Side-chain recognition between a minibinder and a hemerythrin-like protein

The target was a hemerythrin-like domain-containing protein from a Rhodocyclaceae bacterium. Its site was a helical surface on which arginines, histidines and acidic residues lay among small nonpolar patches.

Target sequence: MPTDAPAPPDSPSETGADGAARHQLTRHFERVAQALLRMSAQILSVCPELRDEHGCHCRRHHNPRCASRLVETLAEVVRTCERHLEHEQALLRANGLHTLQPGLWWQHLRDHADFMCHLHRIADAVEHVPTPQSMAEVLALFDQFWLEHCHARHPADLEVVRGR

Starting minibinder, 87 residues: MKYEIEEVEDELVDEIENIRAFLIRDPESKKSLYFYADENGEEILDYESLIFSIFHFQRKYFGKTEEEAKEIAEEVLEEALKRIKER

Modelled complex:
């Protein structure tokens, strides 16, 4: 009686389930980085003098039109950040980060919650007393989040959820 | 109703099959929260993270006690689930 010795099933590959999950997360992480860059550009387009330490020198510093643009820009920034960070959490959970590495999972939730809390405080301040300084605080917050969260943590996330 | 909720279109939705995206908004504070649910509206996909996010916000931003923040977080998500099922 001949023995069937079928070829062993292949390990997951970059084009299989593991590859799809890693590609999906890589695309998301790239979108977060690009969103931070786009939002930075939006802020700078409203007040180019944010690049200078001396603040705004325009004759219409207290112009209500400028204040309205700052408020509108921050509202859009808040919504964009919330959407991308909630999506990141959903993707990481769907790929099992919460069980495979609970410490990394909870650190993501803390990082995101702290970032959004800080961003909301700035947005509320702008609604009451809009200043170019408030927008500079957002830029600084983006730089800190990029370095301490995106750059520092996202590579480890990819290693965990590769299906290993 | 204290909270406003709407289903939103989101290009990110297609990266996780069969999900729906929602926005819930407190009209008084104007704070909003973005979240995902399954296609039948039976489960919030990131429930634990949403509970934590709301709890954290109530504690750090509004200065609520731990007990108050827990109650608010549960109330918000219970309301969201109820409205998702109605849609």
């Amino acid at each position: 009686m001949p023995t069937d010795a079928p070829a062993p099933p292949d390990s997951p590959s970059e084009t299989g389930a593991d590859g799809a999950a890693r590609h999906q997360l890589t695309r998301h992480f790239e979108r977060v980085a690009q969103a931070l860059l786009r939002m930075s550009a939006q802020i700078l387009s409203v007040c180019p003098e944010l690049r200078d330490e001396h603040g705004c020198h325009c004759r219409r510093h207290h112009n209500p039109r400028c204040a309205s643009r700052l408020v509108e820009t921050l509202a859009e920034v808040v919504r964009t950040c919330e959407r991308h960070l909630e999506h990141e959490q959903a993707l990481l959970r769907a790929n099992g980060l919460h069980t495979l590495q609970p410490g990394l999972w909870w650190q993501h939730l803390r990082d995101h919650a702290d970032f959004m809390c800080h961003l909301h405080r700035i947005a509320d301040a702008v609604e009451h007393v809009p200043t170019p300084q408030s927008m500079a605080e957002v830029l600084a917050l983006f730089d800190q989040f990029w370095l301490e969260h995106c750059h520092a943590r996202h590579p480890a996330d990819l290693e965990v959820v590769r299906g290993r | 109703m204290k909270y406003e909720i709407e289903e939103v279109e989101d290009e990110l939705v297609d990266e996780i099959e069969n999900i729906r995206a929602f926005l819930i908004r407190d009209p008084e504070s104007k704070k909003s929260l973005y979240f995902y649910a399954d296609e039948n509206g039976e489960e919030i996909l990131d429930y634990e993270s949403l509970i934590f996010s709301i709890f954290h916000f109530q504690r750090k931003y509004f200065g609520k006690t731990e007990e108050e923040a827990k109650e608010i977080a549960e109330e918000v998500l219970e309301e969201a689930l109820k409205r998702i099922k109605e849609r």

All structures and changes in binding described here were computed from predicted interfaces, not measured.

In the starting design, a binder loop running through Asp10 to Ile16 met target Arg27, Arg31, Arg83 and His87. A binder strand carrying Tyr34 and Tyr36 lay along the target between Glu82 and Ala90, and a binder helix carrying Phe52, Phe57 and Tyr61 reached from target Trp106 to Asp124. Each round mutated the current lead, meaning the best design up to that point.

1. The Y36K+L45P+H56N variant seemed, in the model, to bind the target less strongly than the starting design. Binder Tyr36 had rested against target His87 and Ala90, the backbone of binder Leu45 had hydrogen-bonded to target Arg93, and binder His56 had touched target Ala113 while bonding to Asp114. The variant could not be placed reliably, so its contacts were unknown. Losing either ring or constraining the loop with proline might have been responsible. The starting design remained the current lead.

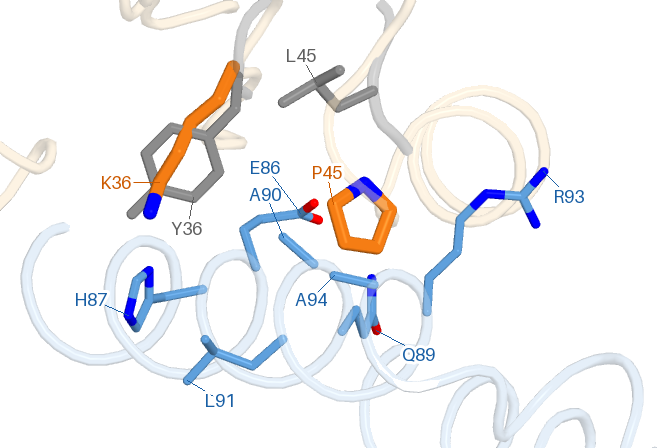
Y36K+L45P is laid onto the earlier pose near target His87, Ala90 and Arg93, with old side chains gray, new ones orange and target residues blue. Only one of the repeated predictions is pictured each time, with dashes for its possible hydrogen bonds; only those that persist from model to model count as bonds in the text.

2. Computed against the current lead, L12Y+I16L+L23W was strongly positive for binding. Binder Tyr12 kept the leucine's contacts with target Arg31 and His87, extended to Arg83 and His84, and hydrogen-bonded to Arg31 and His84. Binder Trp23 lay against target Arg79 and Glu82, where leucine had only grazed Arg79. Binder Leu16 kept target His87 but lost Ala90 and Leu91, and binder Glu15 lost its salt bridge to target Arg27. Aromatic rings offer broad surfaces to long charged side chains, which may explain the net gain, although no mutation was tested alone. All three were carried forward.

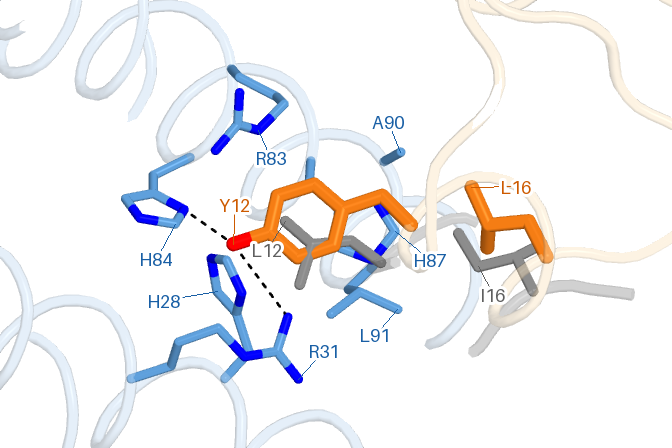
L12Y+I16L is shown with target Arg31, His84, His87, Ala90 and Leu91.

3. In the prediction, D10F+F35W+Y61V rendered the binder far less sticky toward the target. Binder Asp10 had formed a salt bridge with target Arg83, and binder Phe35 had just brushed target Glu86. Binder Tyr61 had covered target Cys117 and Arg121 and hydrogen-bonded to Asp124. No dependable arrangement emerged for the variant, but phenylalanine has no charge to pair with arginine, and valine has neither the reach nor the hydroxyl of tyrosine. Either loss could have contributed, and the mutations were dropped.

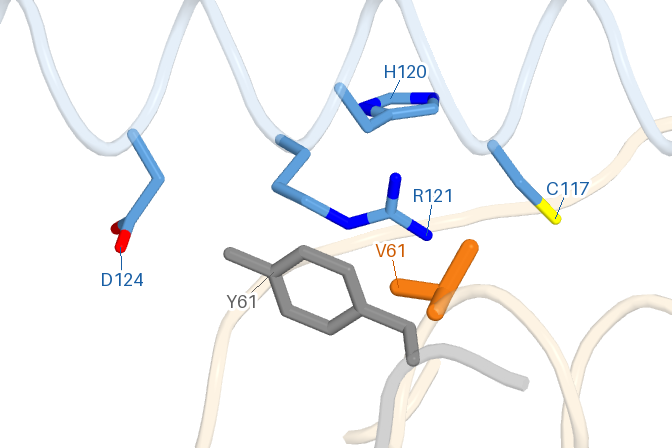
Y61V is shown with target Cys117, His120, Arg121 and Asp124.

4. For this binder, Y34R was predicted to hinder binding. Binder Arg34 preserved the backbone hydrogen bond to target Glu82 and the packing against Arg83 and Glu86, but it brought a positive charge close to Arg83. Binder Trp23 also lost target Arg79 and Glu82, while the salt bridge to target Arg83 passed from binder Asp10 to Glu11. Repulsion and disturbed packing probably outweighed the contacts gained elsewhere, and the tyrosine stayed.

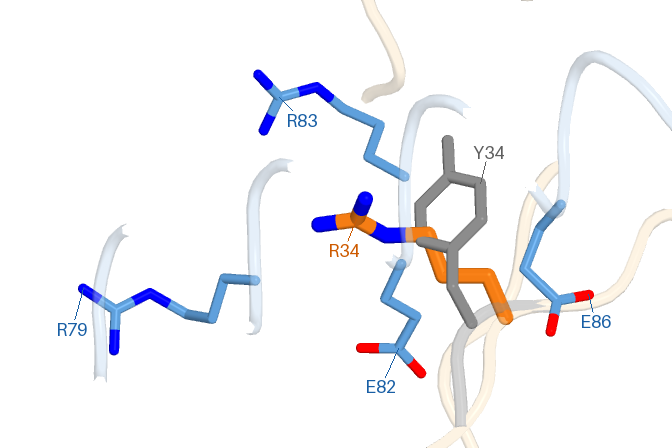
Y34R is shown with target Arg79, Glu82, Arg83 and Glu86.

5. Judged against the current lead, Y34F conferred improved predicted binding. Like the tyrosine, binder Phe34 bonded through its backbone to target Glu82 and rested on Arg83 and Glu86. The differences lay elsewhere: the backbone of binder Glu9 bonded to target Arg83, and binder Glu15 regained target Gln24 and Arg27, though binder Tyr12 lost target Arg83. The hydroxyl had no evident target partner, and its removal may have let the binder settle more favorably. Phe34 was carried forward.

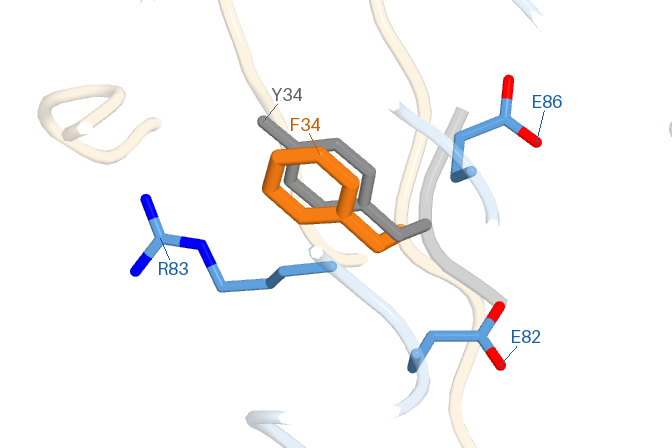
Y34F is shown with target Glu82, Arg83 and Glu86.

6. Introducing P27K+S53H gave an improvement in computed binding. Binder position 27 made no lasting contact with the target as either proline or lysine. Binder Ser53 had scarcely reached target Gln89, whereas His53 hydrogen-bonded to it and fitted against Gln89, Leu109 and Ala113. A ring with polar nitrogens suits such a border between polar and nonpolar surface. That made histidine the more visible explanation, although an indirect effect of the lysine could not be excluded. Both mutations entered the current lead.

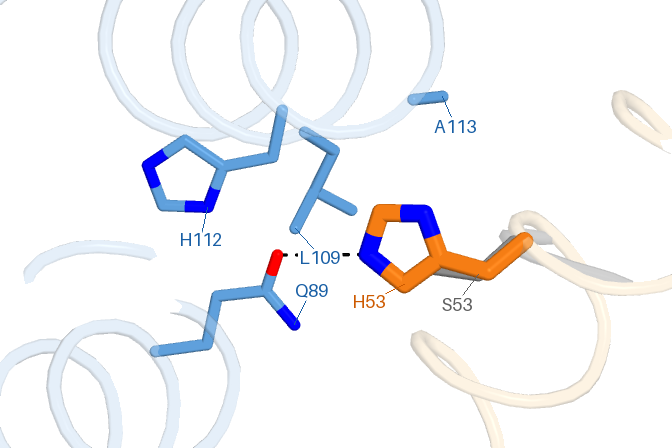
S53H is shown with target Gln89, Leu109, His112 and Ala113.

7. The W23D variant appeared in the model to bind far less strongly than the current lead. Binder Trp23 had spread across target Arg79, Glu82 and Arg83, while Asp23 held no steady contact. Binder Glu11 also lost its salt bridge to target Arg83, and binder Asp46 its hydrogen bond to target Gln89. Nearby arginines were thus not enough to make an acid useful, and this single mutation suggested that the position needed reach and surface area. Tryptophan was retained.

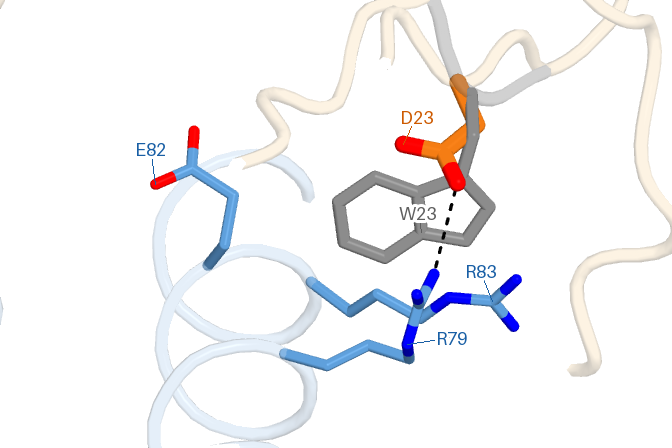
W23D is shown with target Arg79, Glu82 and Arg83.

8. When E15D was computed against the current lead, the outcome was essentially flat for binding. Binder Asp15 kept the salt bridges to target Arg27 and Arg31, the hydrogen bond to His87 and the contact with Gln24. It added a backbone bond to target Gln24 and packing against His87. Nearby, binder Tyr12 gained packing against target His84 as binder Leu16 lost target Ala90. The negative charge apparently mattered more than the length of the side chain. The current lead kept Glu15.

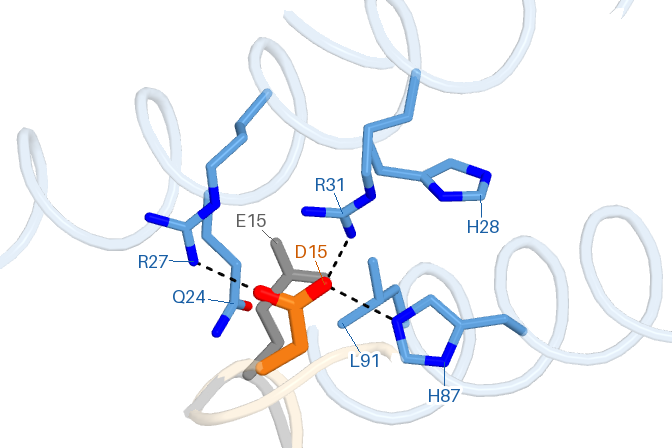
E15D is shown with target Gln24, Arg27, Arg31 and His87.

9. As modelled, K31R made the binder less sticky toward the target. Both side chains packed against and hydrogen-bonded to target His120, but lysine formed its salt bridge with target Asp124 and arginine with Glu82. With that switch, binder Phe34 lost its backbone bond and packing to target Glu82, and binder Trp23 lost target Arg83. The charge was conserved, yet the larger group may have competed for a residue that already held the binder strand. Lysine stayed.

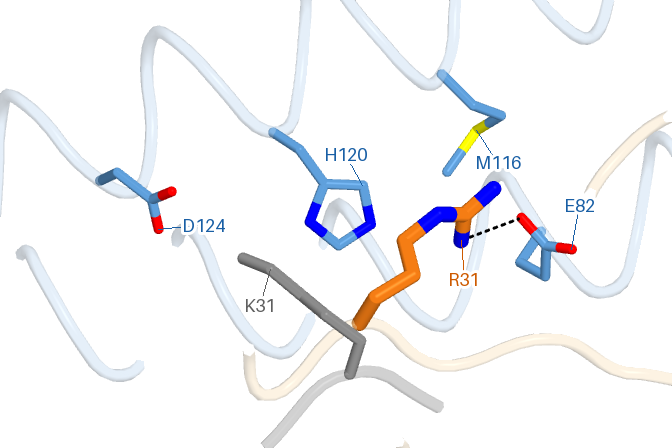
K31R is shown with target Glu82, Met116, His120 and Asp124.

10. D46Y+K60F was predicted to hinder binding severely. Binder Asp46 had hydrogen-bonded to target Gln89 despite lying near the like charge of Glu86, and binder Lys60 had bonded through its backbone to target Arg121. The model found no convincing placement for the variant, leaving the cause unresolved. Any relief of repulsion may have been outweighed by the difficulty of fitting bulky rings at these polar positions. Neither mutation was kept.

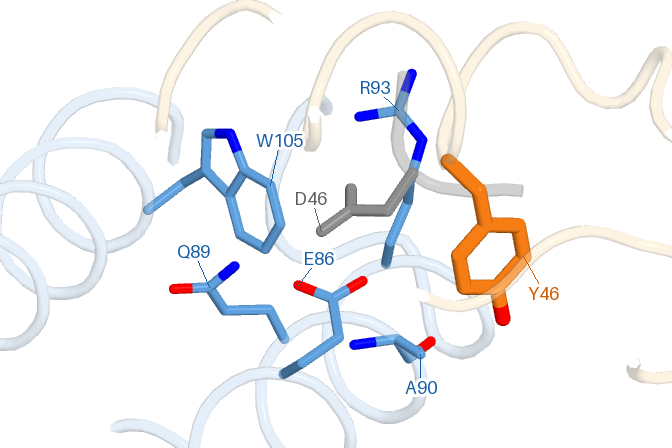
D46Y is laid onto the earlier pose near target Glu86, Gln89, Arg93 and Trp105.

11. Relative to the current lead, D46S+F57Y+Y61R conferred greatly diminished predicted binding. Binder Ser46 lost the hydrogen bond to target Gln89, while binder Tyr57 lay against target Cys117 and His120 as phenylalanine had. Binder Arg61 formed a salt bridge with target Asp124 but gave up the tyrosine's packing across Cys117, His120 and Arg121. Binder His53 also lost packing against target Gln89 and Leu109. The new ion pair apparently could not repay these losses, though each mutation's share was unknown. The set was discarded.

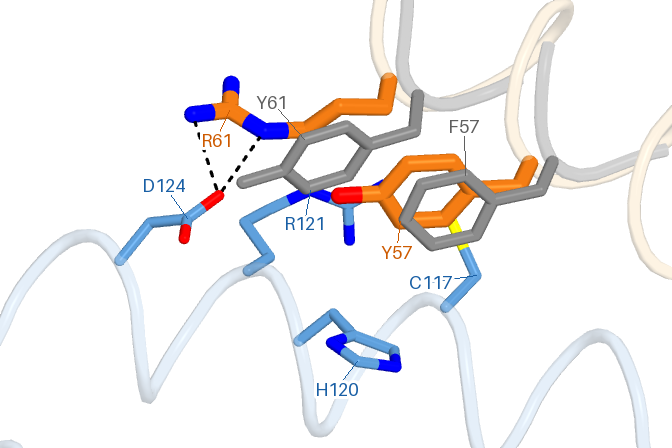
F57Y+Y61R is shown with target Cys117, His120, Arg121 and Asp124.

12. Introducing F34H+L50I+F57P brought a steep decline in computed binding. Binder Phe34 had covered target Glu82, Arg83 and Glu86, binder Leu50 had only skimmed target Glu86, and binder Phe57 had rested on target Cys117 and His120. The variant's position on the target was too uncertain to interpret. Proline at 57 removed an aromatic ring and could have distorted the binder helix, but the other mutations may also have contributed. The current lead was unchanged.

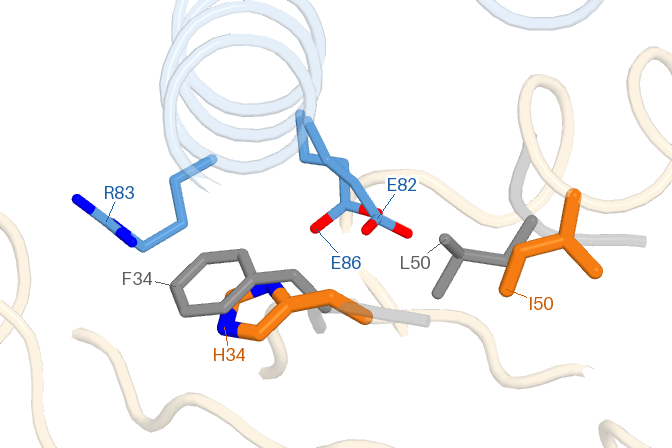
F34H+L50I is shown with target Glu82, Arg83 and Glu86.

13. The E6W+E15V+F35W variant seemed, by prediction, to bind much less strongly than the current lead. Binder Glu6 had made no steady target contact and Phe35 very little, whereas binder Glu15 had paired with target Arg27 and Arg31 and bonded to His87. No trustworthy pose was obtained. Valine cannot supply the carboxylate that aspartate preserved in round 8, which offered one explanation, although the added tryptophans were not tested separately. None of the mutations was retained.

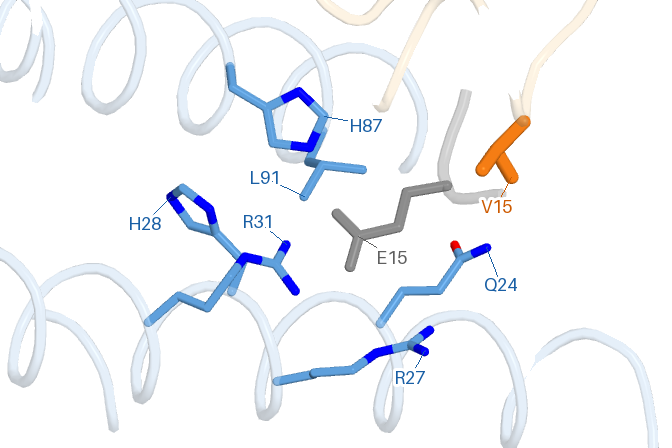
E15V is laid onto the earlier pose near target Gln24, Arg27, Arg31 and His87.

14. Computed against the current lead, W23Y+I24L+L33F was negative for binding. Binder Tyr23 touched target Arg79 and hydrogen-bonded to its backbone, but no longer covered Glu82 or Arg83. Binder position 24 remained without steady contact, binder Phe33 gained a backbone bond to target Glu82, and binder Asp46 lost its bond to target Gln89. In keeping with round 7, new hydrogen bonds seemed a poor exchange for the broad face of tryptophan, though this round did not isolate that change. The variant was set aside.

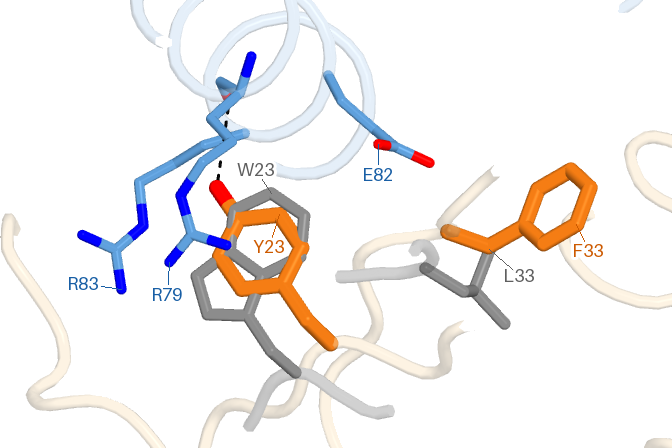
W23Y+L33F is shown with target Arg79, Glu82 and Arg83.

15. In the model, E11D+E15R left the binder far less sticky toward the target. Binder Glu11 had paired with target Arg83, and binder Glu15 with target Arg27 and Arg31. Neither replacement held a steady contact, and the binder shifted, separating its Tyr12 from target His84 and its Leu16 from target His87 and Ala90. Shortening one acid while reversing the charge of the other probably released the loop from this basic patch. Both glutamates were kept.

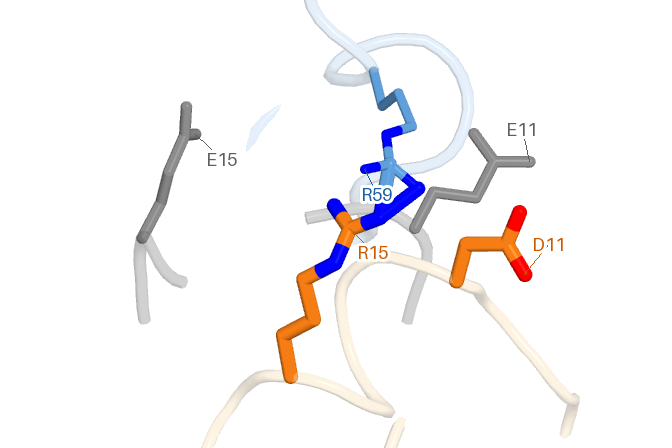
E11D+E15R is shown with the old binder laid onto the new pose and target Arg59 drawn.

16. For this binder, D10K+F34D greatly hindered predicted binding. Binder Asp10 had by now only a glancing contact with target Arg83, and Lys10 had no steady one. Binder Asp34 gained a salt bridge to target Arg79 but sat near the like charge of Glu82 and lost Arg83. Binder Trp23 also lost target Glu82 and Arg83. Together with round 4, this suggested that either charge at binder position 34 met a repelling neighbor, although the lysine may have added to the cost. The pair was dropped.

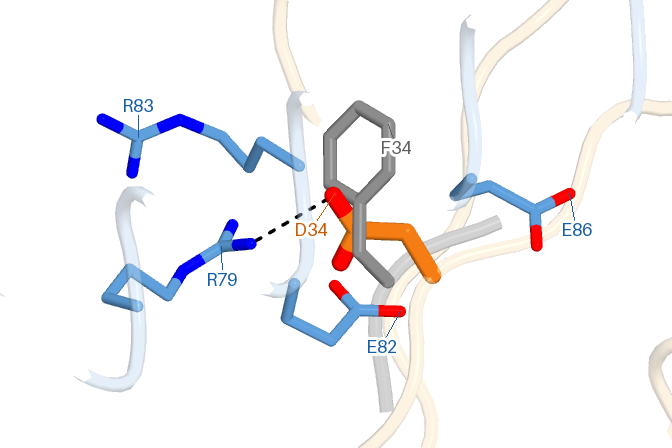
F34D is shown with target Arg79, Glu82, Arg83 and Glu86.

17. Judged against the current lead, F34Y+F35I conferred sharply diminished binding in the model. Binder Tyr34 still lay on target Glu82, Arg83 and Glu86 but lacked the backbone bond to Glu82, and binder Ile35 lost a marginal contact with target Glu86. Binder Glu9 lost its backbone bond to target Arg83, while binder Tyr12 and His53 gained contacts. The direction agreed with round 5, but the contacts did not fully explain the size, to which an altered strand geometry might have contributed. Neither mutation was adopted.

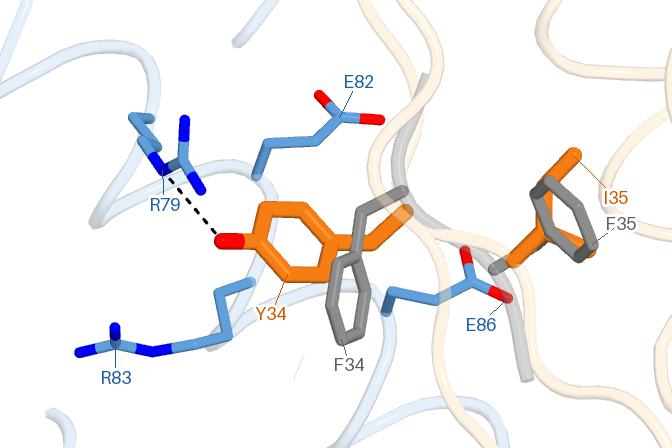
F34Y+F35I is shown with target Arg79, Glu82, Arg83 and Glu86.

The best design overall was the lead established in round 6, carrying L12Y+I16L+L23W+P27K+Y34F+S53H. It was predicted to bind far better than the starting design, and its interface was modelled with confidence.

Final sequence: MKYEIEEVEDEYVDELENIRAFWIRDKESKKSLFFYADENGEEILDYESLIFHIFHFQRKYFGKTEEEAKEIAEEVLEEALKRIKER

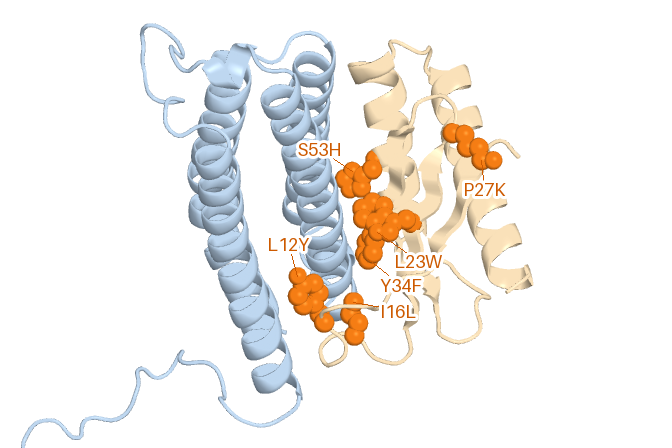
The whole final complex is shown with the target pale blue, the binder pale orange and the side chains that differ from the start as orange spheres.

The predictions favored a binder with an acidic loop facing the target's arginines: Glu11 opposite target Arg83, and glutamate or aspartate at binder position 15 opposite target Arg27 and Arg31. Over the mixed charges of target Arg79, Glu82, Arg83 and Glu86, they favored uncharged aromatic surface from binder Trp23 and Phe34, both supported by single mutations. Lysine was preferred to arginine at binder position 31, where it paired with target Asp124.

Evidence from combined mutations favored rings that could both pack and hydrogen-bond: binder Tyr12 at target His84 and His87, binder His53 at target Gln89 and Leu109, and binder Tyr61 between target Cys117 and Asp124. The predictions disfavored a short acid at binder position 23 and a charge at 34. Less certainly, they also disfavored removing the acid at 15, placing proline in the binder helix, or trading broad aromatic contact for an isolated salt bridge.